# Editing a nanobody against a DUF3006 domain-containing protein

Target, from Bacillota: MMESAVIDRIVDGRIAVLLVGEKQEQFLFPLEDLPKGAKEGSWLLVRIEEKKLLAAKLDEAKLAEAKKRIEAKLDRLRRRGRD

Starting nanobody, numbered sequentially along its chain: QVQLQESGGGLVQAGGSLRLSCAASGRTSSIGFVGWFRKAPGKEREFVAAIVWSNDQTYYADSVKGRFAFSRDNAKNTVYLQMNSLKPEDTAVYYCVAFLNRRYSRSGDKDNGYWGQGTQVTVSS

All structures and outcomes here are computed, and none has been measured.

## Variant 1

Q: Binder Phe33 (CDR1) rests on target Val11, Val17 and Leu28, while Asp111 (CDR3) grazes target Arg9. Is it true that phenylalanine 33 to leucine, with aspartate 111 to glutamine, leaves binding unaffected?

A: No, predicted binding drops sharply, and no reliable pose emerges. Leucine may underfill the hydrophobic patch, but neither edit is isolated.

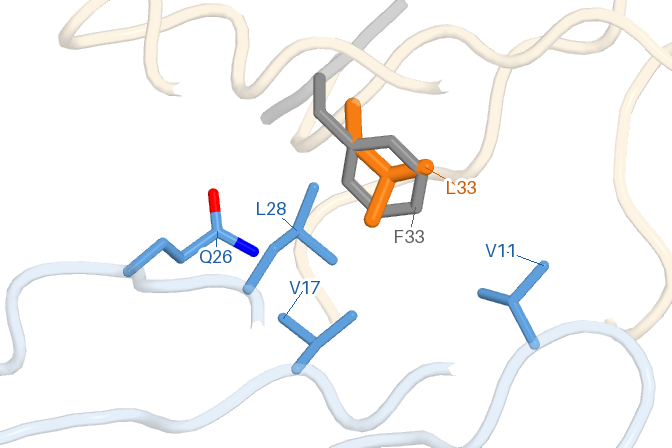
Phenylalanine 33 to leucine near target Val11, Val17 and Leu28, with old side chain gray, new orange and target blue. The close-ups each come from a single predicted structure, whose polar contacts are dashed; the discussion ignores those that don't recur across predictions.

## Variant 2

Q: Binder Arg102 (CDR3) lies against target Asp8 and Arg9, hydrogen-bonding to Asp8's backbone. Suppose arginine 102 to serine is introduced. What happens?

A: Probably little change, so the incumbent stays. Serine only brushes target Asp8, Arg9 and Leu19. Relief from Arg9's like charge may offset the lost contacts.

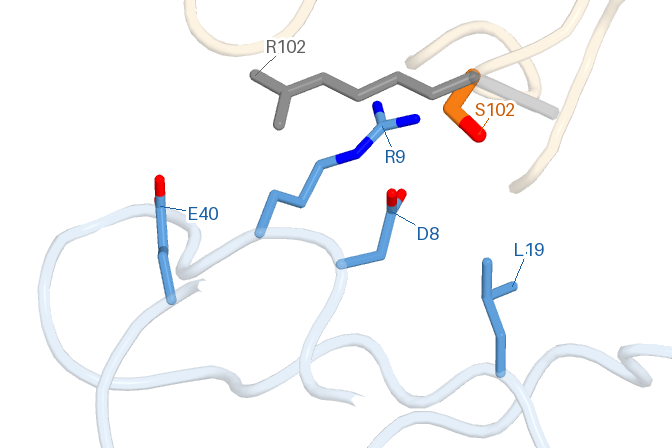
Arginine 102 to serine near target Asp8, Arg9 and Leu19.

## Variant 3

Q: Binder Phe33 covers the hydrophobic patch, and Arg103 (CDR3) touches target Gln24 and hydrogen-bonds to Lys23's backbone. How do phenylalanine 33 to tryptophan and arginine 103 to serine rate together?

A: Strongly negative for predicted affinity. Tryptophan keeps the ring's partners while serine loses contact, which suggests, without proving, that position 103 is responsible.

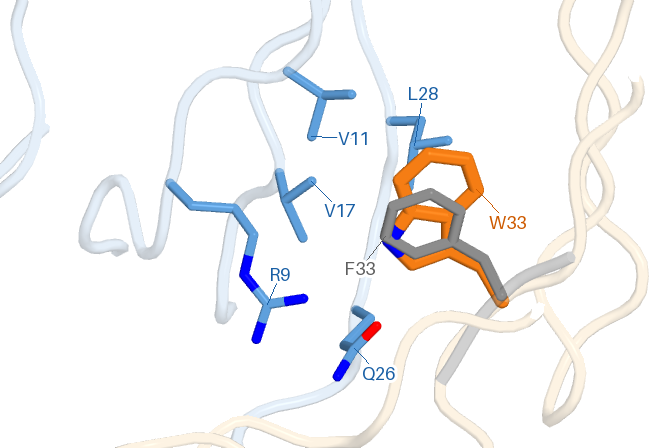
Phenylalanine 33 to tryptophan near target Val11, Val17 and Leu28.

## Variant 4

Q: Binder Asn55 (CDR2) hydrogen-bonds to target Glu25, Gln26 and Lys51. In CDR3, Phe99 and the backbone of Leu100 engage target Arg9. Verdict on asparagine 55 to leucine, phenylalanine 99 to methionine and leucine 100 to histidine?

A: Highly detrimental in the prediction, with no dependable pose. Leucine cannot make asparagine's side-chain hydrogen bonds, though any of the edits could contribute.

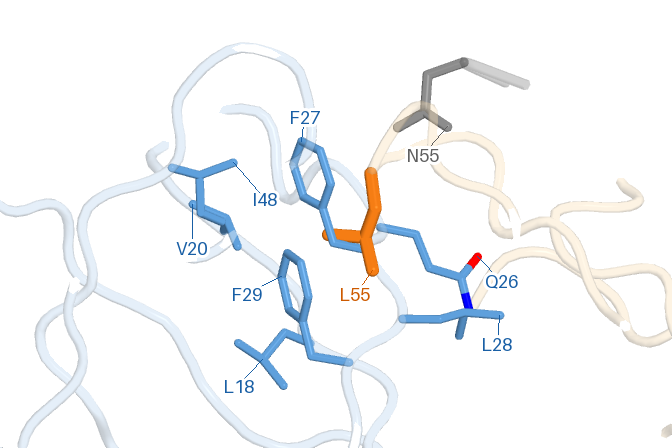
Asparagine 55 to leucine, overlaid on the incumbent's pose near target Gln26, Phe27 and Leu28.

## Variant 5

Q: Binder Arg103 contacts target Lys23 and Gln24. Does arginine 103 to glutamate make a stronger binder or a weaker one?

A: A much weaker one, as modelled, without a trustworthy pose. Glutamate, like serine, probably lacks the reach and hydrogen-bond donors that arginine offers here.

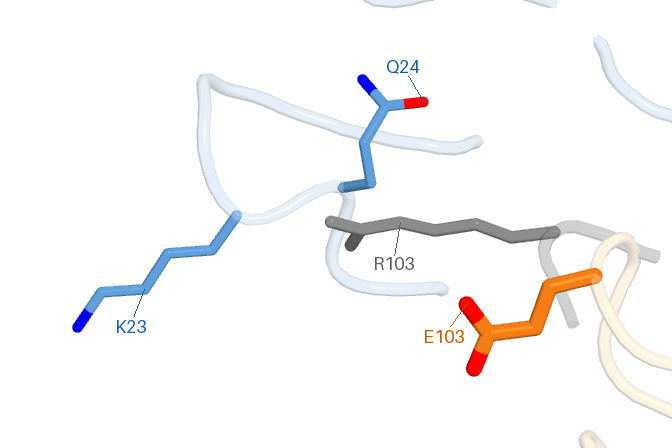
Arginine 103 to glutamate, overlaid on the incumbent's pose near target Lys23 and Gln24.

## Variant 6

Q: Binder Asn55 bonds to target Glu25, and Tyr59 (CDR2) lies on target Ile15, Phe29 and Pro30. Is binding unaffected by asparagine 55 to aspartate with tyrosine 59 to tryptophan?

A: No, predicted binding falls steeply and the pose becomes uncertain. Aspartate may repel Glu25, or tryptophan may crowd its site.

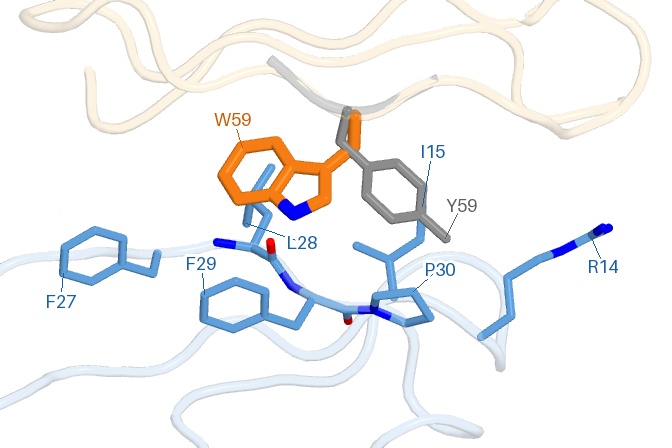
Tyrosine 59 to tryptophan, overlaid on the incumbent's pose near target Ile15, Phe29 and Pro30.

## Variant 7

Q: Binder Asn101 (CDR3) skims target Leu19 and Gln26, while Arg102 meets target Asp8 and Arg9. What follows from asparagine 101 to tyrosine with arginine 102 to threonine?

A: Binding is expected to weaken greatly. The nanobody docks differently, with tyrosine on target Gly41, Leu63, Ala66 and Ile70, and threonine at Val6 and Gln24. These contacts do not explain the loss.

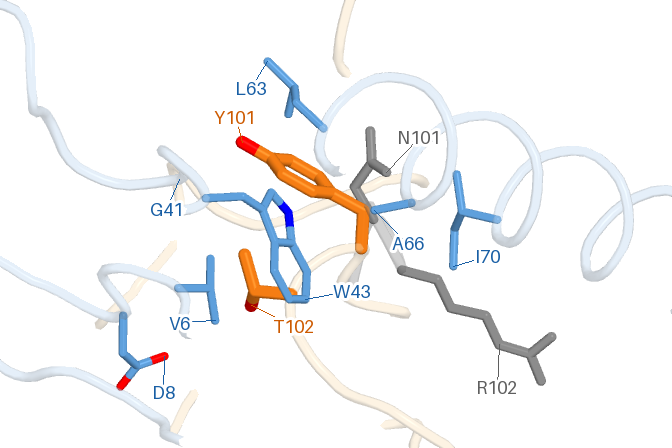
Asparagine 101 to tyrosine and arginine 102 to threonine near target Val6, Leu63 and Ile70, with the incumbent overlaid on the variant's pose.

## Variant 8

Q: Binder Phe33 touches target Val11, Val17 and Leu28, and Phe99 touches target Arg9. Are phenylalanine 33 to leucine and phenylalanine 99 to tryptophan together positive, negative or null?

A: Negative for predicted affinity. Leucine retains only Leu28, while tryptophan reaches Arg9 and Val11. New CDR3 salt bridges to target Glu40 and Arg9 apparently cannot offset the thinner packing.

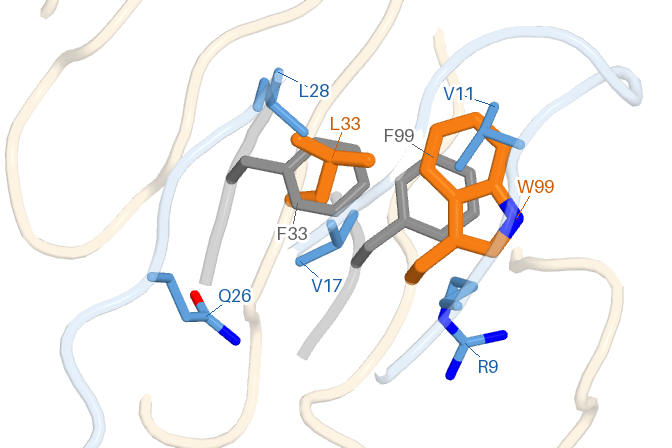
Phenylalanine 33 to leucine and phenylalanine 99 to tryptophan near target Arg9, Val11 and Leu28.

## Variant 9

Q: Binder Phe99 leans on target Arg9. Verdict on phenylalanine 99 to glutamate?

A: Severely detrimental in the model, which finds no reliable pose. Although glutamate could pair with arginine, this spot beside target Val11 seems to need a hydrophobic surface.

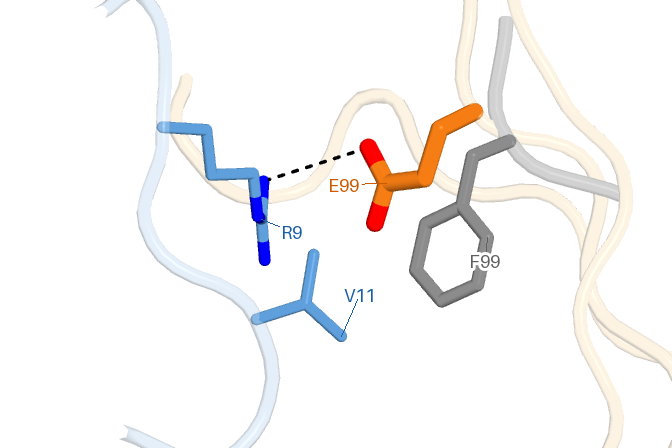
Phenylalanine 99 to glutamate near target Arg9 and Val11.

## Variant 10

Q: Binder Phe33 touches target Val11, Val17 and Leu28, and Tyr59 touches Ile15, Phe29 and Pro30. Is the variant with phenylalanine 33 to tyrosine and tyrosine 59 to leucine stronger or weaker?

A: Weaker, by prediction. Leu59 adds target Leu28, but Tyr33 loses Val11 and binder Phe47 leaves target Asp12. The hydroxyl at 33 may suit the nonpolar patch poorly.

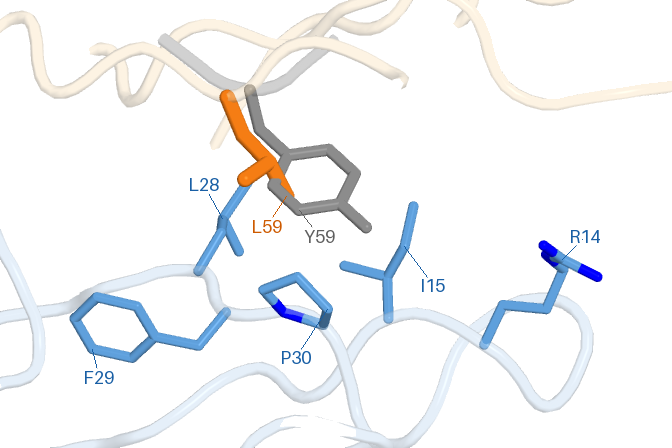
Tyrosine 59 to leucine near target Ile15, Leu28, Phe29 and Pro30.

## Variant 11

Q: Binder Phe99 contacts target Arg9, and Asp109 (CDR3) has no stable partner. Do phenylalanine 99 to tyrosine and aspartate 109 to proline leave binding unaffected?

A: No, predicted binding rises, and this becomes the incumbent. Tyr99 settles on target Val11, which binder Phe33 releases. Pro109 makes no lasting contact but may stiffen the loop, so either edit could be responsible.

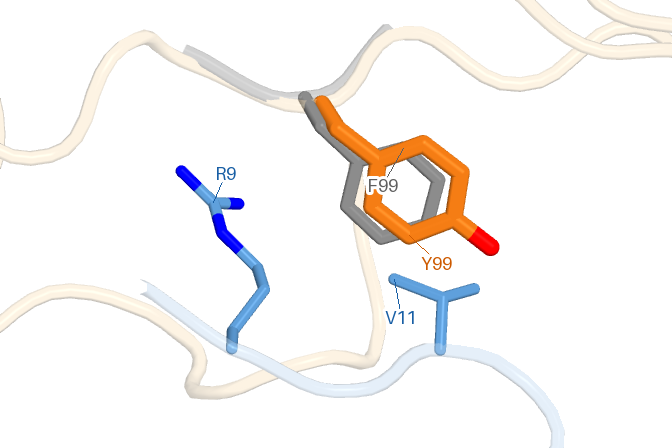
Phenylalanine 99 to tyrosine near target Arg9 and Val11.

## Variant 12

Q: Binder Asn55 keeps its hydrogen bonds, and Tyr59 now covers target Ile15, Leu28, Phe29 and Pro30. Suppose asparagine 55 to tyrosine and tyrosine 59 to arginine are introduced. What happens?

A: Modelled binding weakens drastically, leaving no credible pose. A bulky ring may disrupt the hydrogen bonds, and a charge probably suits the hydrophobic site badly.

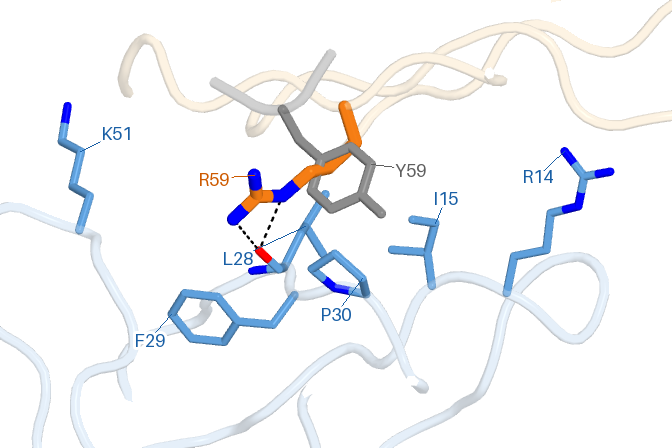
Tyrosine 59 to arginine near target Ile15, Leu28, Phe29 and Pro30.

## Variant 13

Q: Binder Tyr59 occupies that same hydrophobic site. How does tyrosine 59 to leucine rate alone?

A: Positive for predicted affinity, and it is carried forward. Leucine keeps the same partners, and binder Asp111 gains a salt bridge to target Arg9. A compact nonpolar side chain may fit better, which casts suspicion on Tyr33 in variant 10, though the background differs.

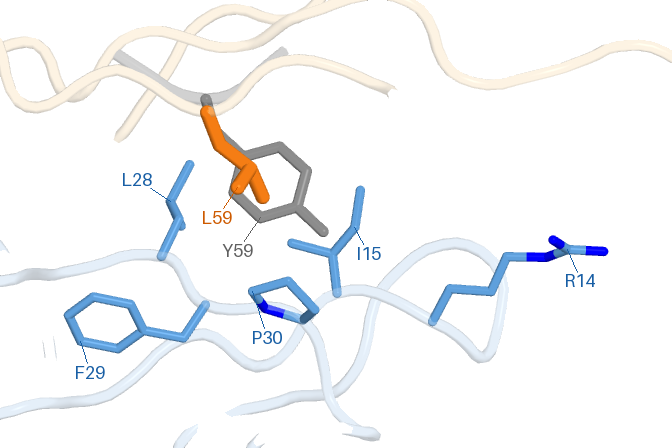
Tyrosine 59 to leucine near target Ile15, Leu28, Phe29 and Pro30.

## Variant 14

Q: Binder Val52 (CDR2) sits against target Gln26 and Leu28, while Asp111 pairs with target Arg9. Verdict on valine 52 to glutamate with aspartate 111 to glycine?

A: Detrimental, as computed. Glutamate adds a hydrogen bond to Gln26, but glycine gives up the salt bridge. That loss, or a charge beside Leu28, could be the cause.

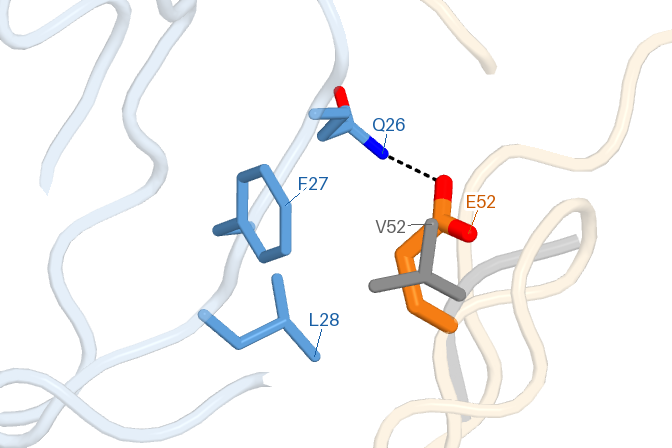
Valine 52 to glutamate near target Gln26 and Leu28.

## Variant 15

Q: Binder Trp53 (CDR2) and Ser105 (CDR3) lack stable target contacts, and Asp56 (CDR2) grazes target Lys51. Do tryptophan 53 to leucine, aspartate 56 to asparagine and serine 105 to leucine give a stronger or weaker binder?

A: A stronger predicted binder, now the incumbent. Leu105 lies against target Arg9, while binder Arg102 stops packing there and forms a salt bridge with target Asp8. Positions 53 and 56 gain no contacts. The CDR3 rearrangement plausibly helps, but no edit is isolated.

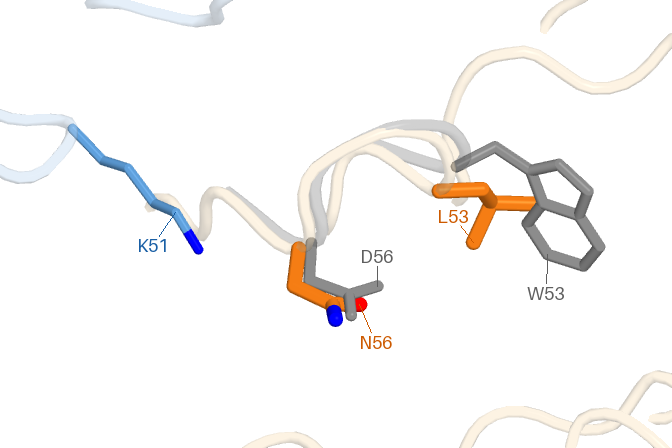
Aspartate 56 to asparagine and tryptophan 53 to leucine, with target Lys51.

## Variant 16

Q: Binder Gln57 (CDR2) touches target Phe27, Leu28 and Lys51 and hydrogen-bonds to Leu28's backbone. Tyr99 covers target Val11. Is binding unaffected by glutamine 57 to arginine with tyrosine 99 to arginine?

A: No, predicted binding plunges, with no convincing pose. The new positive charges may be repelled by target Lys51 and Arg9, and position 99 again loses its ring.

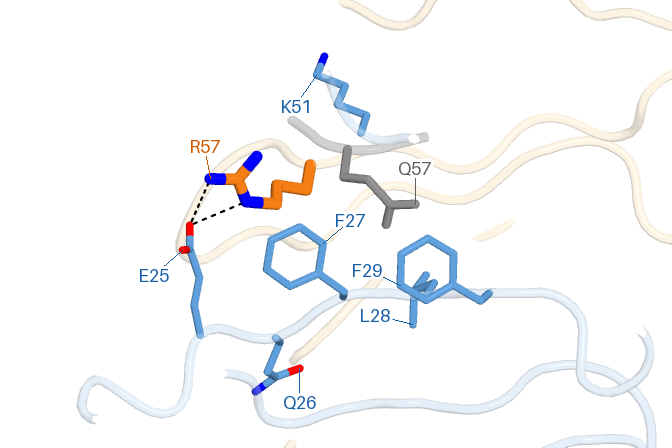
Glutamine 57 to arginine near target Phe27, Leu28 and Lys51.

## Variant 17

Q: Binder Asn56 brushes target Lys51, Asn101 brushes target Arg9 and Gln26, and Lys110 (CDR3) has no stable partner. What follows from asparagine 56 to tyrosine, asparagine 101 to tyrosine and lysine 110 to histidine?

A: Little change is predicted, and the incumbent stays. The tyrosines only graze the same residues and histidine finds no partner, suggesting that these positions are peripheral.

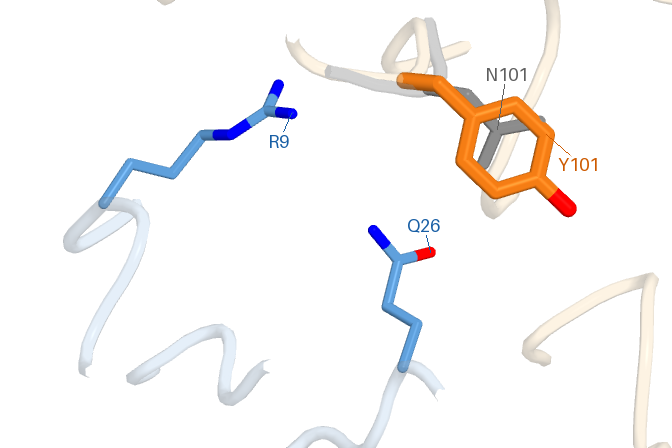
Asparagine 101 to tyrosine near target Arg9 and Gln26.

## Variant 18

Q: Binder Asn101 lightly touches target Arg9 and Gln26. How does asparagine 101 to histidine rate?

A: Null for predicted affinity, so it is not kept. Histidine's contacts are just as faint, which probably explains the tolerance.

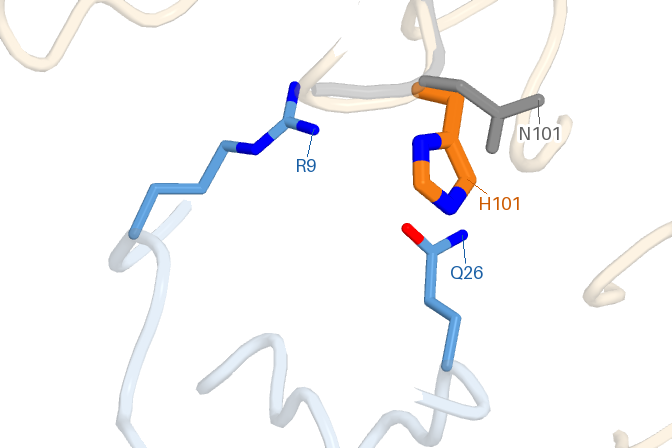
Asparagine 101 to histidine near target Arg9 and Gln26.

## What this target wants

The best design is variant 15, which also carries the edits of variants 11 and 13. Its interface is modelled confidently, and its predicted binding far exceeds the starting design's.

Final sequence: QVQLQESGGGLVQAGGSLRLSCAASGRTSSIGFVGWFRKAPGKEREFVAAIVLSNNQTLYADSVKGRFAFSRDNAKNTVYLQMNSLKPEDTAVYYCVAYLNRRYLRSGPKDNGYWGQGTQVTVSS

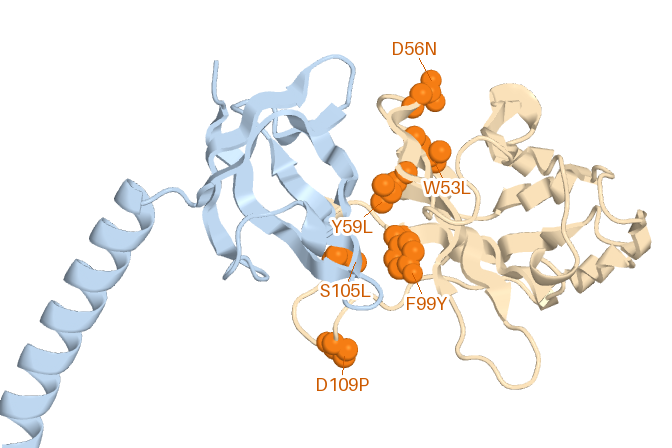
The final complex, with target pale blue, binder pale orange and side chains that differ from the start as orange spheres.

The predictions favor nonpolar cover for target Val11, Ile15, Val17 and Leu28 through Pro30. The binder supplies phenylalanine at 33, valine at 52, leucine at 59 and an aromatic ring at 99, with tyrosine the best seen there. Framework Phe37 and Phe47 rest on target Asp12 and Ile15.

They also favor neutral amides at binder positions 55 and 57, which hydrogen-bond along the target strand from Glu25 to Leu28, although these were only edited alongside other positions. Target Arg9 is served by binder Leu100's backbone, Leu105's side chain and Asp111's negative charge. Binder Arg102 pairs with target Asp8, though serine was tolerated earlier, and position 101 accepts several side chains in the final design.

The clearest edits to avoid are glutamate at binder position 99 or 103, each highly damaging alone in the predictions. Arg103 is worth keeping even though it is not among the final interface contacts. On weaker evidence from combined edits, the predictions also discourage replacing Phe33 or Asn55 and placing charges at 52, 57 or 59.